# Fitting a minibinder to a STAS domain

How do you cover a greasy patch of protein when its rim is polar and charged? Hydrocarbon side chains favor burial, while charges and amides pay a price for leaving water unless they find new partners. Our target, a STAS domain-containing protein from Gammaproteobacteria, poses this problem on a largely helical surface, where leucine, valine and isoleucine lie beside arginine, glutamate and glutamine.

Here is the target: MPESSATVQQGPDGRLEIHGELSFASVPALWRECRTQCAAGTDIDIDLKQVQRSDSAGLALLVEWLREAQRNEAKLRFFNIPAQMLEMARASGLDQILPLHRD

And here is our starting minibinder, 66 residues long: RRRIVDRYARVWEFEDADGEPVHIVYLEVEADDGRDIVLIFAVPADEDVDEPIRKALQIINNAVNQ

In silico complex, binder last:
């Protein structure tokens, strides 16, 4: 069983749900899958409630996603960031940059 | 003992919640034991990123030797 795995699923409310662990090992494959599920130029809502663990590679994923959305003039929102991931974002100064929302 | 054998940085331009320009630094480091270590952090755009990057590399170097 892989120690670092992450998946993306379509949620019932149209959000993309991220599941699993975000790490250097899991993020590249996850990003490729996320890109196949996002229509170019459309607004994207991402739900992070099911992320079990993340390191800085997970934060880098969120920033890269935001960069691409801005380049495509699409609005991006991240919902329900887990507390540990939020703490890392705050320590890195990213909480003021990432479009973080709660339900 | 252990040391950094490869590194690279990317700097991206963003705005914070108040509309003020910031740079986002992405730093990836490979240690001589094969570990890949990633740091990402924000720097105000009117500040030089070299010092924060130097500090970040120092932190990574200390962590690699622990």
């Amino acid at each position: 069983m892989p120690e670092s795995s992450a998946t993306v699923q379509q949620g019932p409310d149209g959000r993309l749900e991220i599941h699993g662990e975000l790490s250097f090992a899991s993020v590249p494959a996850l990003w490729r899958e996320c890109r196949t599920q996002c229509a170019a130029g459309t607004d994207i809502d991402i739900d992070l409630k099911q992320v079990q663990r993340s390191d800085s590679a997970g934060l880098a994923l969120l920033v890269e996603w935001l960069r691409e959305a801005q380049r495509n003039e699409a609005k991006l929102r991240f919902f329900n960031i887990p507390a540990q991931m939020l703490e890392m974002a705050r320590a890195s100064g990213l909480d003021q940059i990432l479009p973080l929302h709660r339900d | 003992r252990r040391r950094i054998v490869d590194r690279y940085a990317r700097v991206w331009e963003f705005e914070d919640a108040d509309g003020e320009p910031v740079h986002i630094v992405y730093l990836e480091v490979e240690a001589d034991d094969g570990r890949d270590i990633v740091l990402i952090f924000a720097v105000p755009a009117d500040e030089d990123v070299d010092e924060p990057i130097r500090k970040a590399l120092q932190i990574i170097n200390n962590a690699v030797n622990q």

Everything we say about binding, structures and outcomes alike, comes from computation rather than measurement.

The binder lays three strands against the site. We compare each trial with the template, the best design so far, and every substitution is in the binder.

## 1. p.Trp12Lys, p.Phe14Leu and p.Phe41Tyr

We begin with p.Trp12Lys and p.Phe14Leu in the first strand and p.Phe41Tyr in the third, and the design ranks far lower. In the template, Trp12 and Phe14 both cover target Val63 and Arg67, while Phe41 rests on target Ser92. The variant cannot be placed reliably, so we have no new contacts to read. Losing aromatic surface may matter, but we cannot single out one substitution. We keep the starting design.

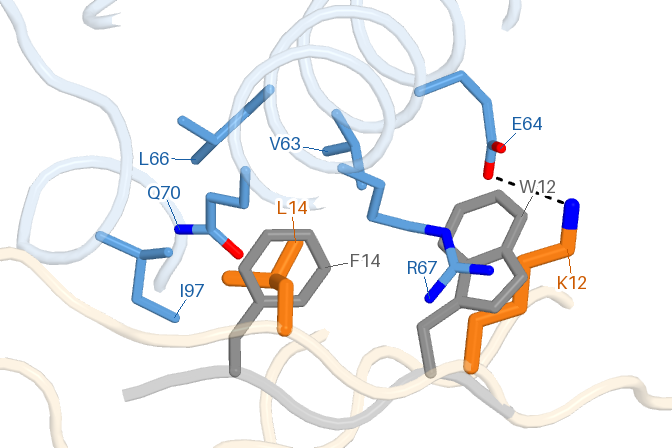
Binder substitutions p.Phe14Leu and p.Trp12Lys, old side chains gray and new ones orange, with target residues including Val63, Leu66 and Arg67 in blue. Dashes in these pictures mark polar contacts in a single prediction; some don't hold up in repeat predictions, and the text doesn't count them.

## 2. p.Phe14Met

With p.Phe14Met, predicted affinity increases. The phenylalanine touches target Val63, Leu66, Arg67, Gln70 and Ile97, and methionine keeps all but Gln70. Elsewhere, binder Ile24 leaves target Leu94, and binder Arg10 approaches the like charge of target Arg67. None of that looks like a gain, so perhaps a flexible, nonpolar chain simply fits here more comfortably than a rigid ring. This becomes the template.

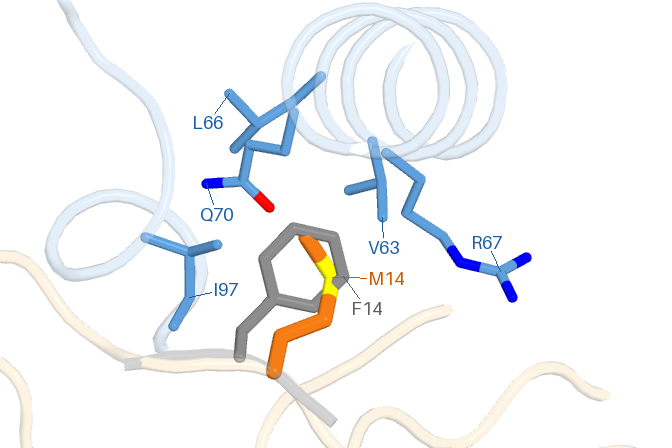
The p.Phe14Met substitution beside target Val63, Leu66, Arg67, Gln70 and Ile97.

## 3. p.Phe41Leu

In the third strand, p.Phe41Leu is predicted to be neutral. Leucine lies against target Ser92 just as phenylalanine does, which suggests that this contact needs no aromatic ring. The template retains Phe41.

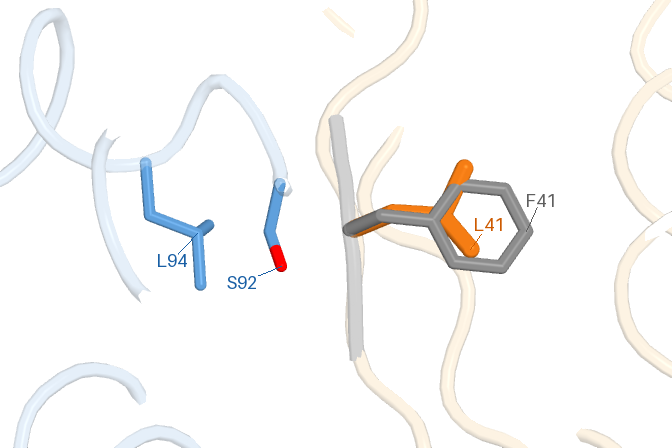
A view of p.Phe41Leu with target Ser92 and Leu94.

## 4. p.Ala42Ser

One residue along, p.Ala42Ser scores about level with the template. The backbone hydrogen bond to the main chain of target Ser92 survives. Where alanine leans on target Gly93, serine hydrogen-bonds to its backbone. That bond may only repay the cost of taking a hydroxyl out of water. Alanine stays.

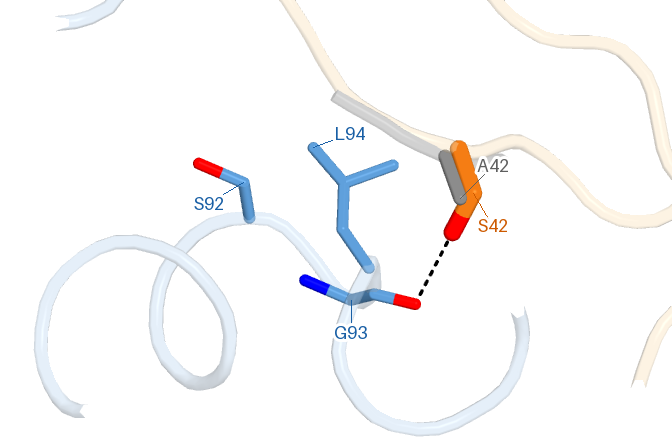
The p.Ala42Ser substitution near target Ser92, Gly93 and Leu94.

## 5. p.Phe41Gln

Predicted binding is weaker with p.Phe41Gln, and we set it aside. Glutamine still touches target Ser92, so the contacts do not explain the decline. Since leucine is tolerated, we might infer that this position prefers a nonpolar side chain, possibly to support the binder's own strand.

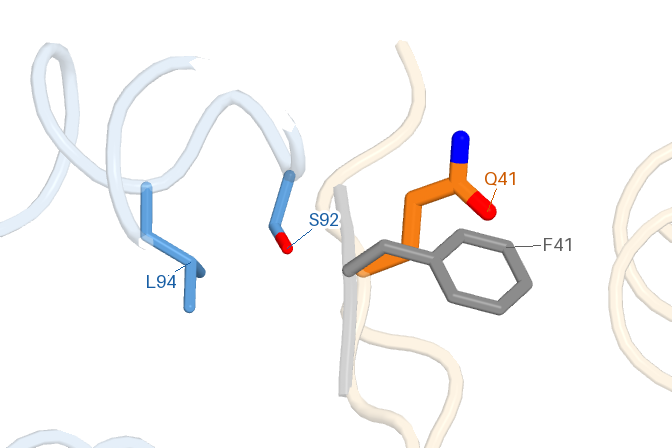
A view of p.Phe41Gln with target Ser92 and Leu94.

## 6. p.Ile40Gln

Still in the third strand, p.Ile40Gln scores far below the template. Isoleucine nestles among target Leu59, Ala60, Val63 and Leu94, with a backbone hydrogen bond to target Ser92. Glutamine loses only Leu59 from that set, though binder Tyr26 and Val38 also lose contacts. But consider the surroundings: we have probably buried an amide among hydrocarbons that cannot satisfy it. A new backbone hydrogen bond from binder Glu15 to target Gln70 brings no rescue, and Ile40 stays.

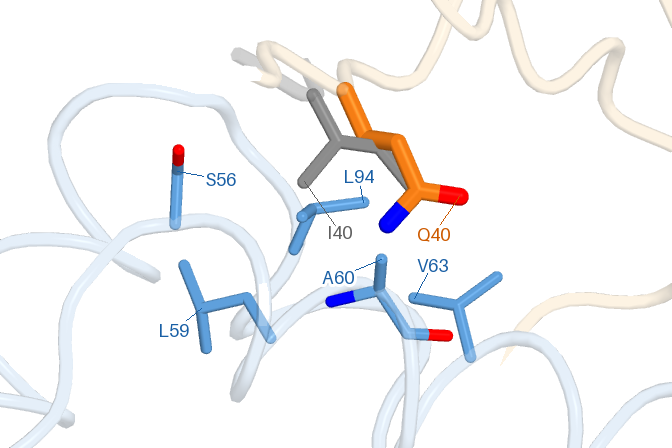
The p.Ile40Gln substitution among target Leu59, Ala60, Val63 and Leu94.

## 7. p.Glu28Gly

In the second strand, p.Glu28Gly is predicted to be deleterious. Glutamate lies against Phe24, in a target loop, whereas glycine makes no lasting contact; binder Val38 also slips off target Ala57. Even a charged residue offers methylene groups for packing, and glycine may loosen the strand besides removing them. We keep Glu28.

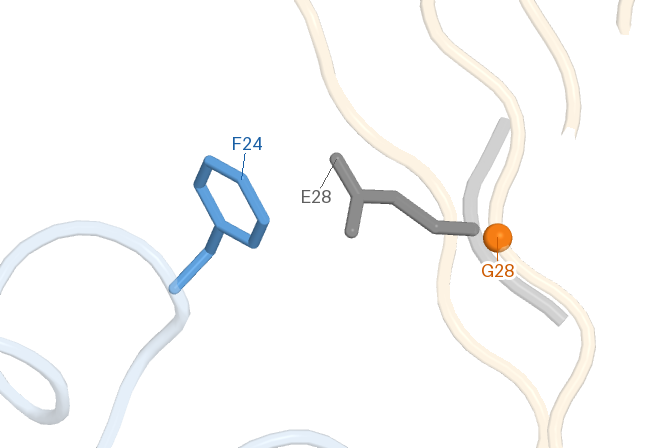
A view of p.Glu28Gly with target Phe24.

## 8. p.Asp36Gly

With p.Asp36Gly, in the third strand, the design ranks higher. Aspartate presses against target Phe24, while glycine only grazes it, and binder Met14 loses its contact with target Val63. Why might less contact help? One possibility is that aspartate, being short, holds its charge unfavorably close to the nonpolar ring. Gly36 joins Met14 in the template.

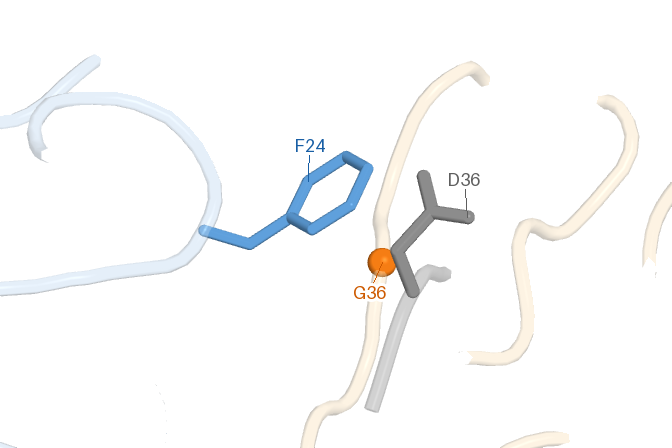
The p.Asp36Gly substitution beside target Phe24.

## 9. p.Ala17Ser, p.Glu30Gln and p.Val38Ala

When we combine p.Ala17Ser, p.Glu30Gln and p.Val38Ala, predicted affinity decreases. In a binder loop, Ser17 keeps the backbone pairing with target Gln96 and adds another hydrogen bond to it. In the second strand, Gln30 touches target Phe24 as glutamate does. Third-strand Ala38, however, reaches only target Ala57, giving up valine's contacts with target Phe24 and Ser56. That lost packing is a plausible cause, although nothing isolates it. The template stands.

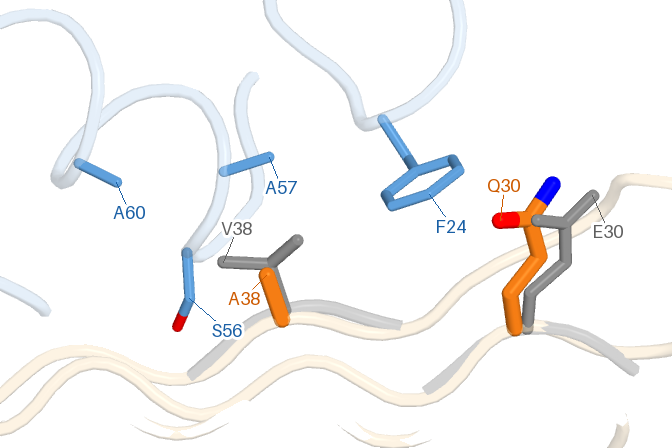
Substitutions p.Val38Ala and p.Glu30Gln with target Phe24, Ser56, Ala57 and Ala60.

## 10. p.Met14Lys

Back in the first strand, p.Met14Lys makes predicted binding much weaker. Lysine preserves methionine's contacts with target Leu66 and Ile97 and hydrogen-bonds to target Gln70, but no longer lies against target Arg67. Both side chains are long and flexible, so the likely trouble is a positive charge on a greasy patch beside an arginine. Met14 remains.

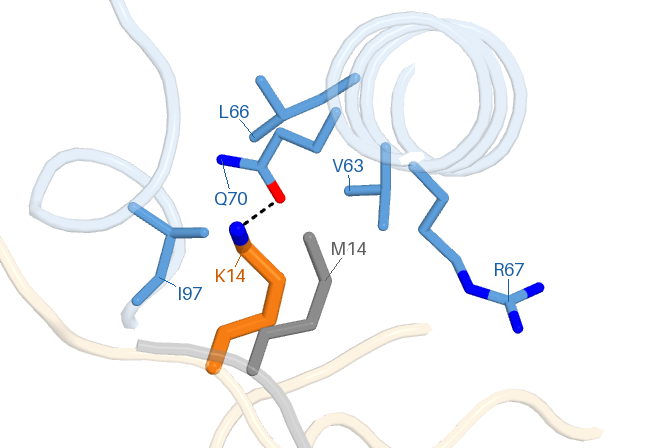
The p.Met14Lys substitution near target Leu66, Arg67, Gln70 and Ile97.

## 11. p.Asp16Thr, p.Ala17Lys and p.Asp18Lys

Where the first strand runs into a loop, p.Asp16Thr, p.Ala17Lys and p.Asp18Lys are together predicted to be beneficial. Thr16 touches target Gln96, like the aspartate it replaces. Lys17 keeps alanine's backbone pairing with target Gln96, lies along that residue, and adds hydrogen bonds to the backbone of target Asp95 and Leu98. Position 18 has no persistent partner before or after, and binder Ile24 regains target Ile97.

Lysine's ammonium group suits exposed backbone carbonyls, and a less acidic loop may sit better near target Asp95. We cannot apportion the credit, and all three enter the template.

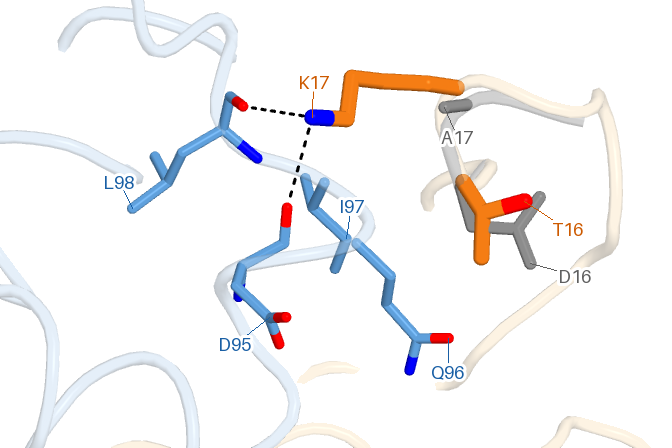
Substitutions p.Ala17Lys and p.Asp16Thr with target Asp95, Gln96, Ile97 and Leu98.

## 12. p.Met14Gly

Removing a side chain with p.Met14Gly gives a design that scores below the template. Methionine's contacts with target Leu66, Arg67 and Ile97 vanish. Binder Trp12 and Ile24 pick up target Val63, apparently without making up the difference. The drop is smaller than with lysine, albeit on a different template, so a gap here may cost less than a misplaced charge. We keep methionine.

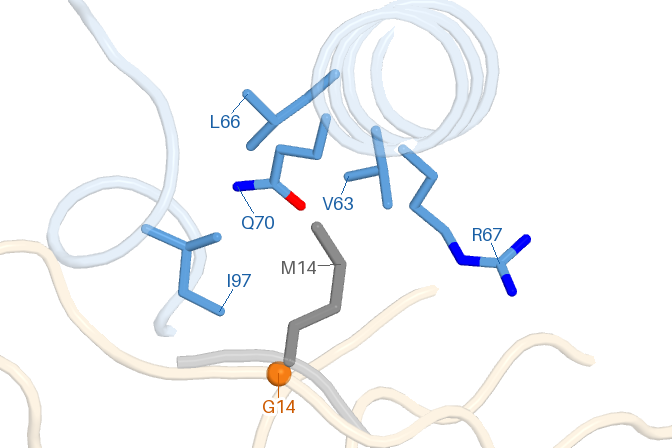
A view of p.Met14Gly with target Val63, Leu66, Arg67 and Ile97.

## 13. p.Trp12Glu, p.Glu30Phe and p.Val38Tyr

With one substitution per strand, p.Trp12Glu, p.Glu30Phe and p.Val38Tyr, the design ranks lower. Glu12 keeps tryptophan's contact with target Arg67 and adds a salt bridge, while Phe30 stays against target Phe24. Tyr38 retains target Ala57 and trades target Ser56 for Phe24 and Ala60. Binder Tyr26 even gains a hydrogen bond to target Glu64.

These attractive-looking contacts do not explain the result. A salt bridge might not replace tryptophan's broad surface, or tyrosine might crowd its strand. We carry none of the three forward.

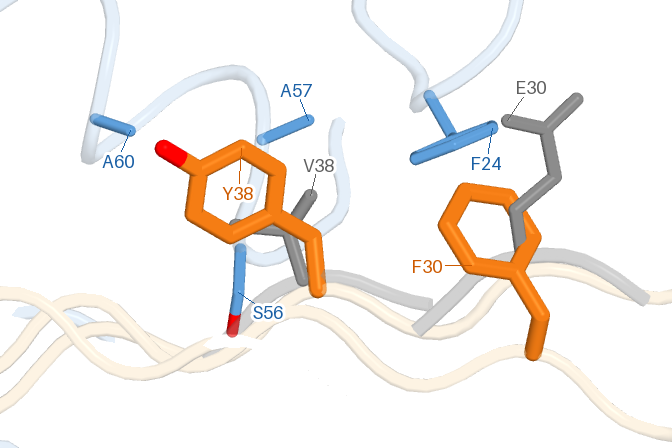
Substitutions p.Val38Tyr and p.Glu30Phe with target Phe24, Ser56, Ala57 and Ala60.

## 14. p.Thr16Leu, p.Val38Thr and p.Ile40Val

With p.Thr16Leu, p.Val38Thr and p.Ile40Val, predicted affinity decreases sharply. Leu16 extends its reach from target Gln96 to Ile97, but binder Lys17 loses its bond to target Asp95, and binder Met14 leaves target Arg67. Thr38 keeps target Ala57 and exchanges packing against target Ser56 for a backbone hydrogen bond. Val40 no longer reaches target Val63, and its backbone hydrogen bond switches from target Ser92 to Ser56.

That hints at a shifted third strand, though we cannot assign the effect to one substitution. The template is unchanged.

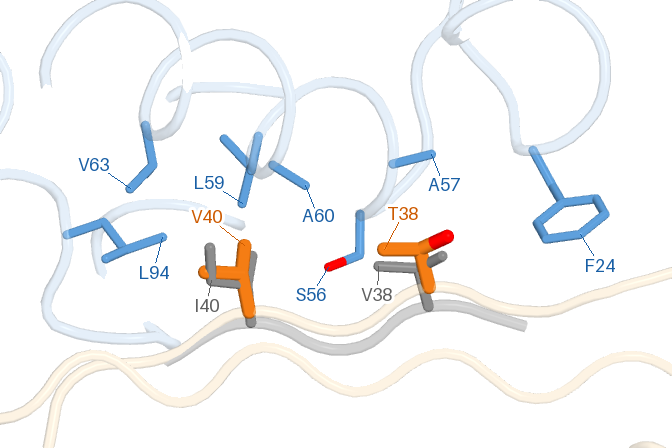
Substitutions p.Ile40Val and p.Val38Thr with target Ser56, Ala57, Leu59, Val63 and Leu94.

## 15. p.Leu27Ile

The second-strand substitution p.Leu27Ile leaves predicted binding about the same. Neither isomer makes a lasting target contact. Side chains alternate faces along a strand, so with binder Tyr26 and Glu28 facing the target, this one probably points away. Leucine stays.

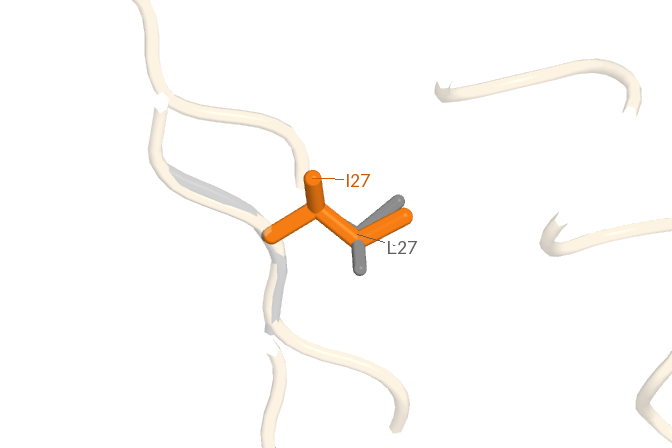
The p.Leu27Ile substitution, with no target residue close enough to draw.

## 16. p.Arg1His

At the binder's amino terminus, p.Arg1His is predicted to be neutral. Neither residue settles against the target, so the positive charge here appears to contribute little. We retain Arg1.

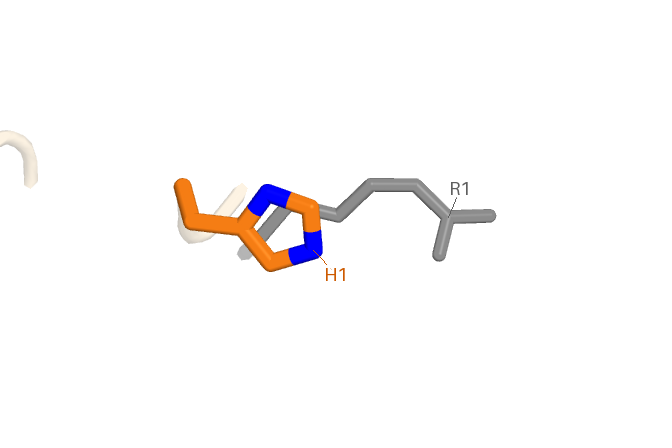
A view of p.Arg1His, with no target residue within drawing range.

## 17. p.Arg10Glu, p.Gly36His and p.Ala42Ser

Together, p.Arg10Glu, p.Gly36His and p.Ala42Ser rank about even with the template. First-strand Arg10 forms a salt bridge with target Glu64 but also sits near target Arg67; glutamate gives up both the attraction and the repulsion. His36 lies against target Phe24, which glycine only brushes, and Ser42 adds hydrogen bonds to the backbone of target Ser92 and Gly93.

Elsewhere, packing on target Val63 and Leu94 grows, while binder Glu30 leaves target Phe24. Gains and losses may cancel, or each may be small. We adopt none of these substitutions.

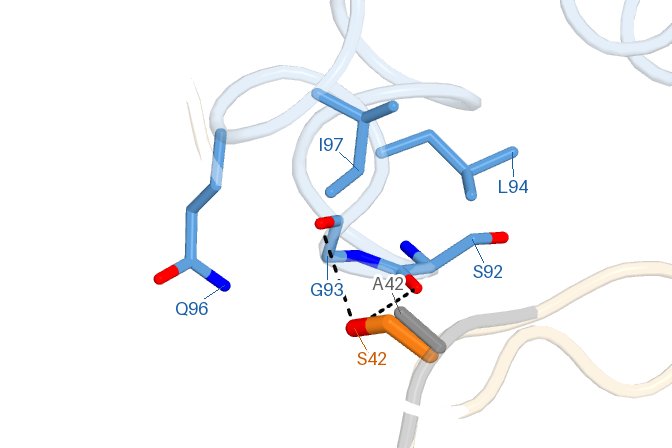
The p.Ala42Ser substitution with target residues including Ser92, Gly93 and Leu94.

## 18. p.Asp32Ser

In a binder loop, p.Asp32Ser leaves predicted affinity essentially unchanged. Neither side chain holds on to the target, and both are small, polar and generally comfortable in loops. The template keeps Asp32.

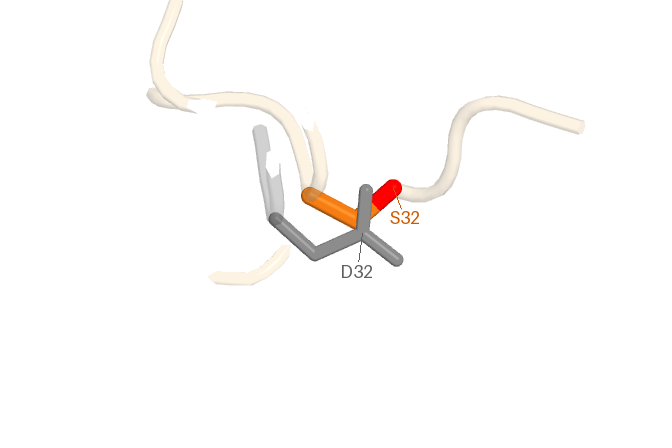
The p.Asp32Ser substitution, with no target residue near enough to show.

## 19. p.Ile40Trp

Returning to the third strand, we find that p.Ile40Trp is predicted to be strongly deleterious. Isoleucine fits among target Leu59, Ala60, Val63 and Leu94, whereas the tryptophan variant has no dependable bound arrangement. The indole is presumably too bulky. Taken with the glutamine result, this suggests that shape and nonpolar character both matter here. Ile40 stays.

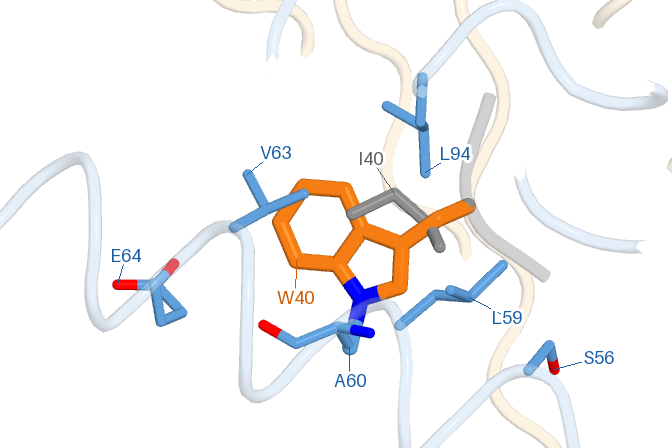
A view of p.Ile40Trp with target Leu59, Ala60, Val63 and Leu94.

## What this target wants

Our best design carries p.Phe14Met, p.Asp16Thr, p.Ala17Lys, p.Asp18Lys and p.Asp36Gly. It ranks far higher than the start, and its interface is predicted with confidence.

Here is its sequence: RRRIVDRYARVWEMETKKGEPVHIVYLEVEADDGRGIVLIFAVPADEDVDEPIRKALQIINNAVNQ

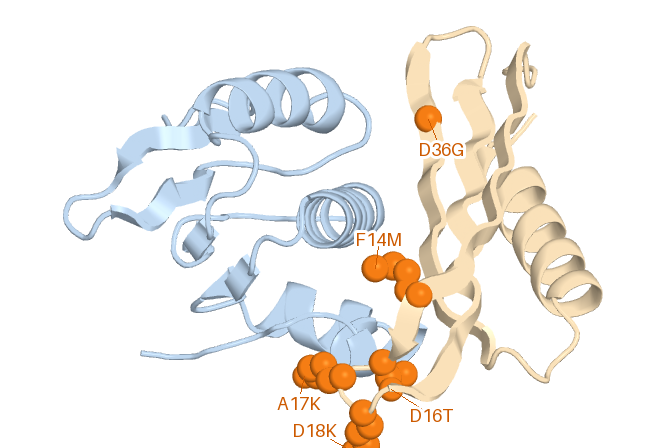
The whole final complex, target pale blue and binder pale orange, with side chains that differ from the start as orange spheres.

So what should we take home? The predictions favor two nonpolar anchors on the binder. At position 40, they favor isoleucine, seated among target Leu59, Ala60, Val63 and Leu94. At position 14, they favor flexible methionine over phenylalanine, lying across target Leu66, Arg67 and Ile97. Backbone hydrogen bonds from binder positions 40 and 42 to target Ser92 accompany this packing.

Around those anchors, the predictions favor phenylalanine or leucine at binder position 41 and, near target Phe24, glutamate over glycine at 28 but glycine over aspartate at 36. They favor binder Thr16, Lys17 and Lys18 as a group, with Lys17 reaching the target backbone. Binder Trp12 and Val38 seem worth keeping, although that evidence comes only from combined substitutions.

The predictions disfavor an amide or a bulky ring at position 40, a positive charge or a missing side chain at 14, and an amide at 41. Nor do they reliably reward an extra hydrogen bond or salt bridge. What they favor is well-fitted nonpolar side chains on the greasy patch, with charges kept to the rim.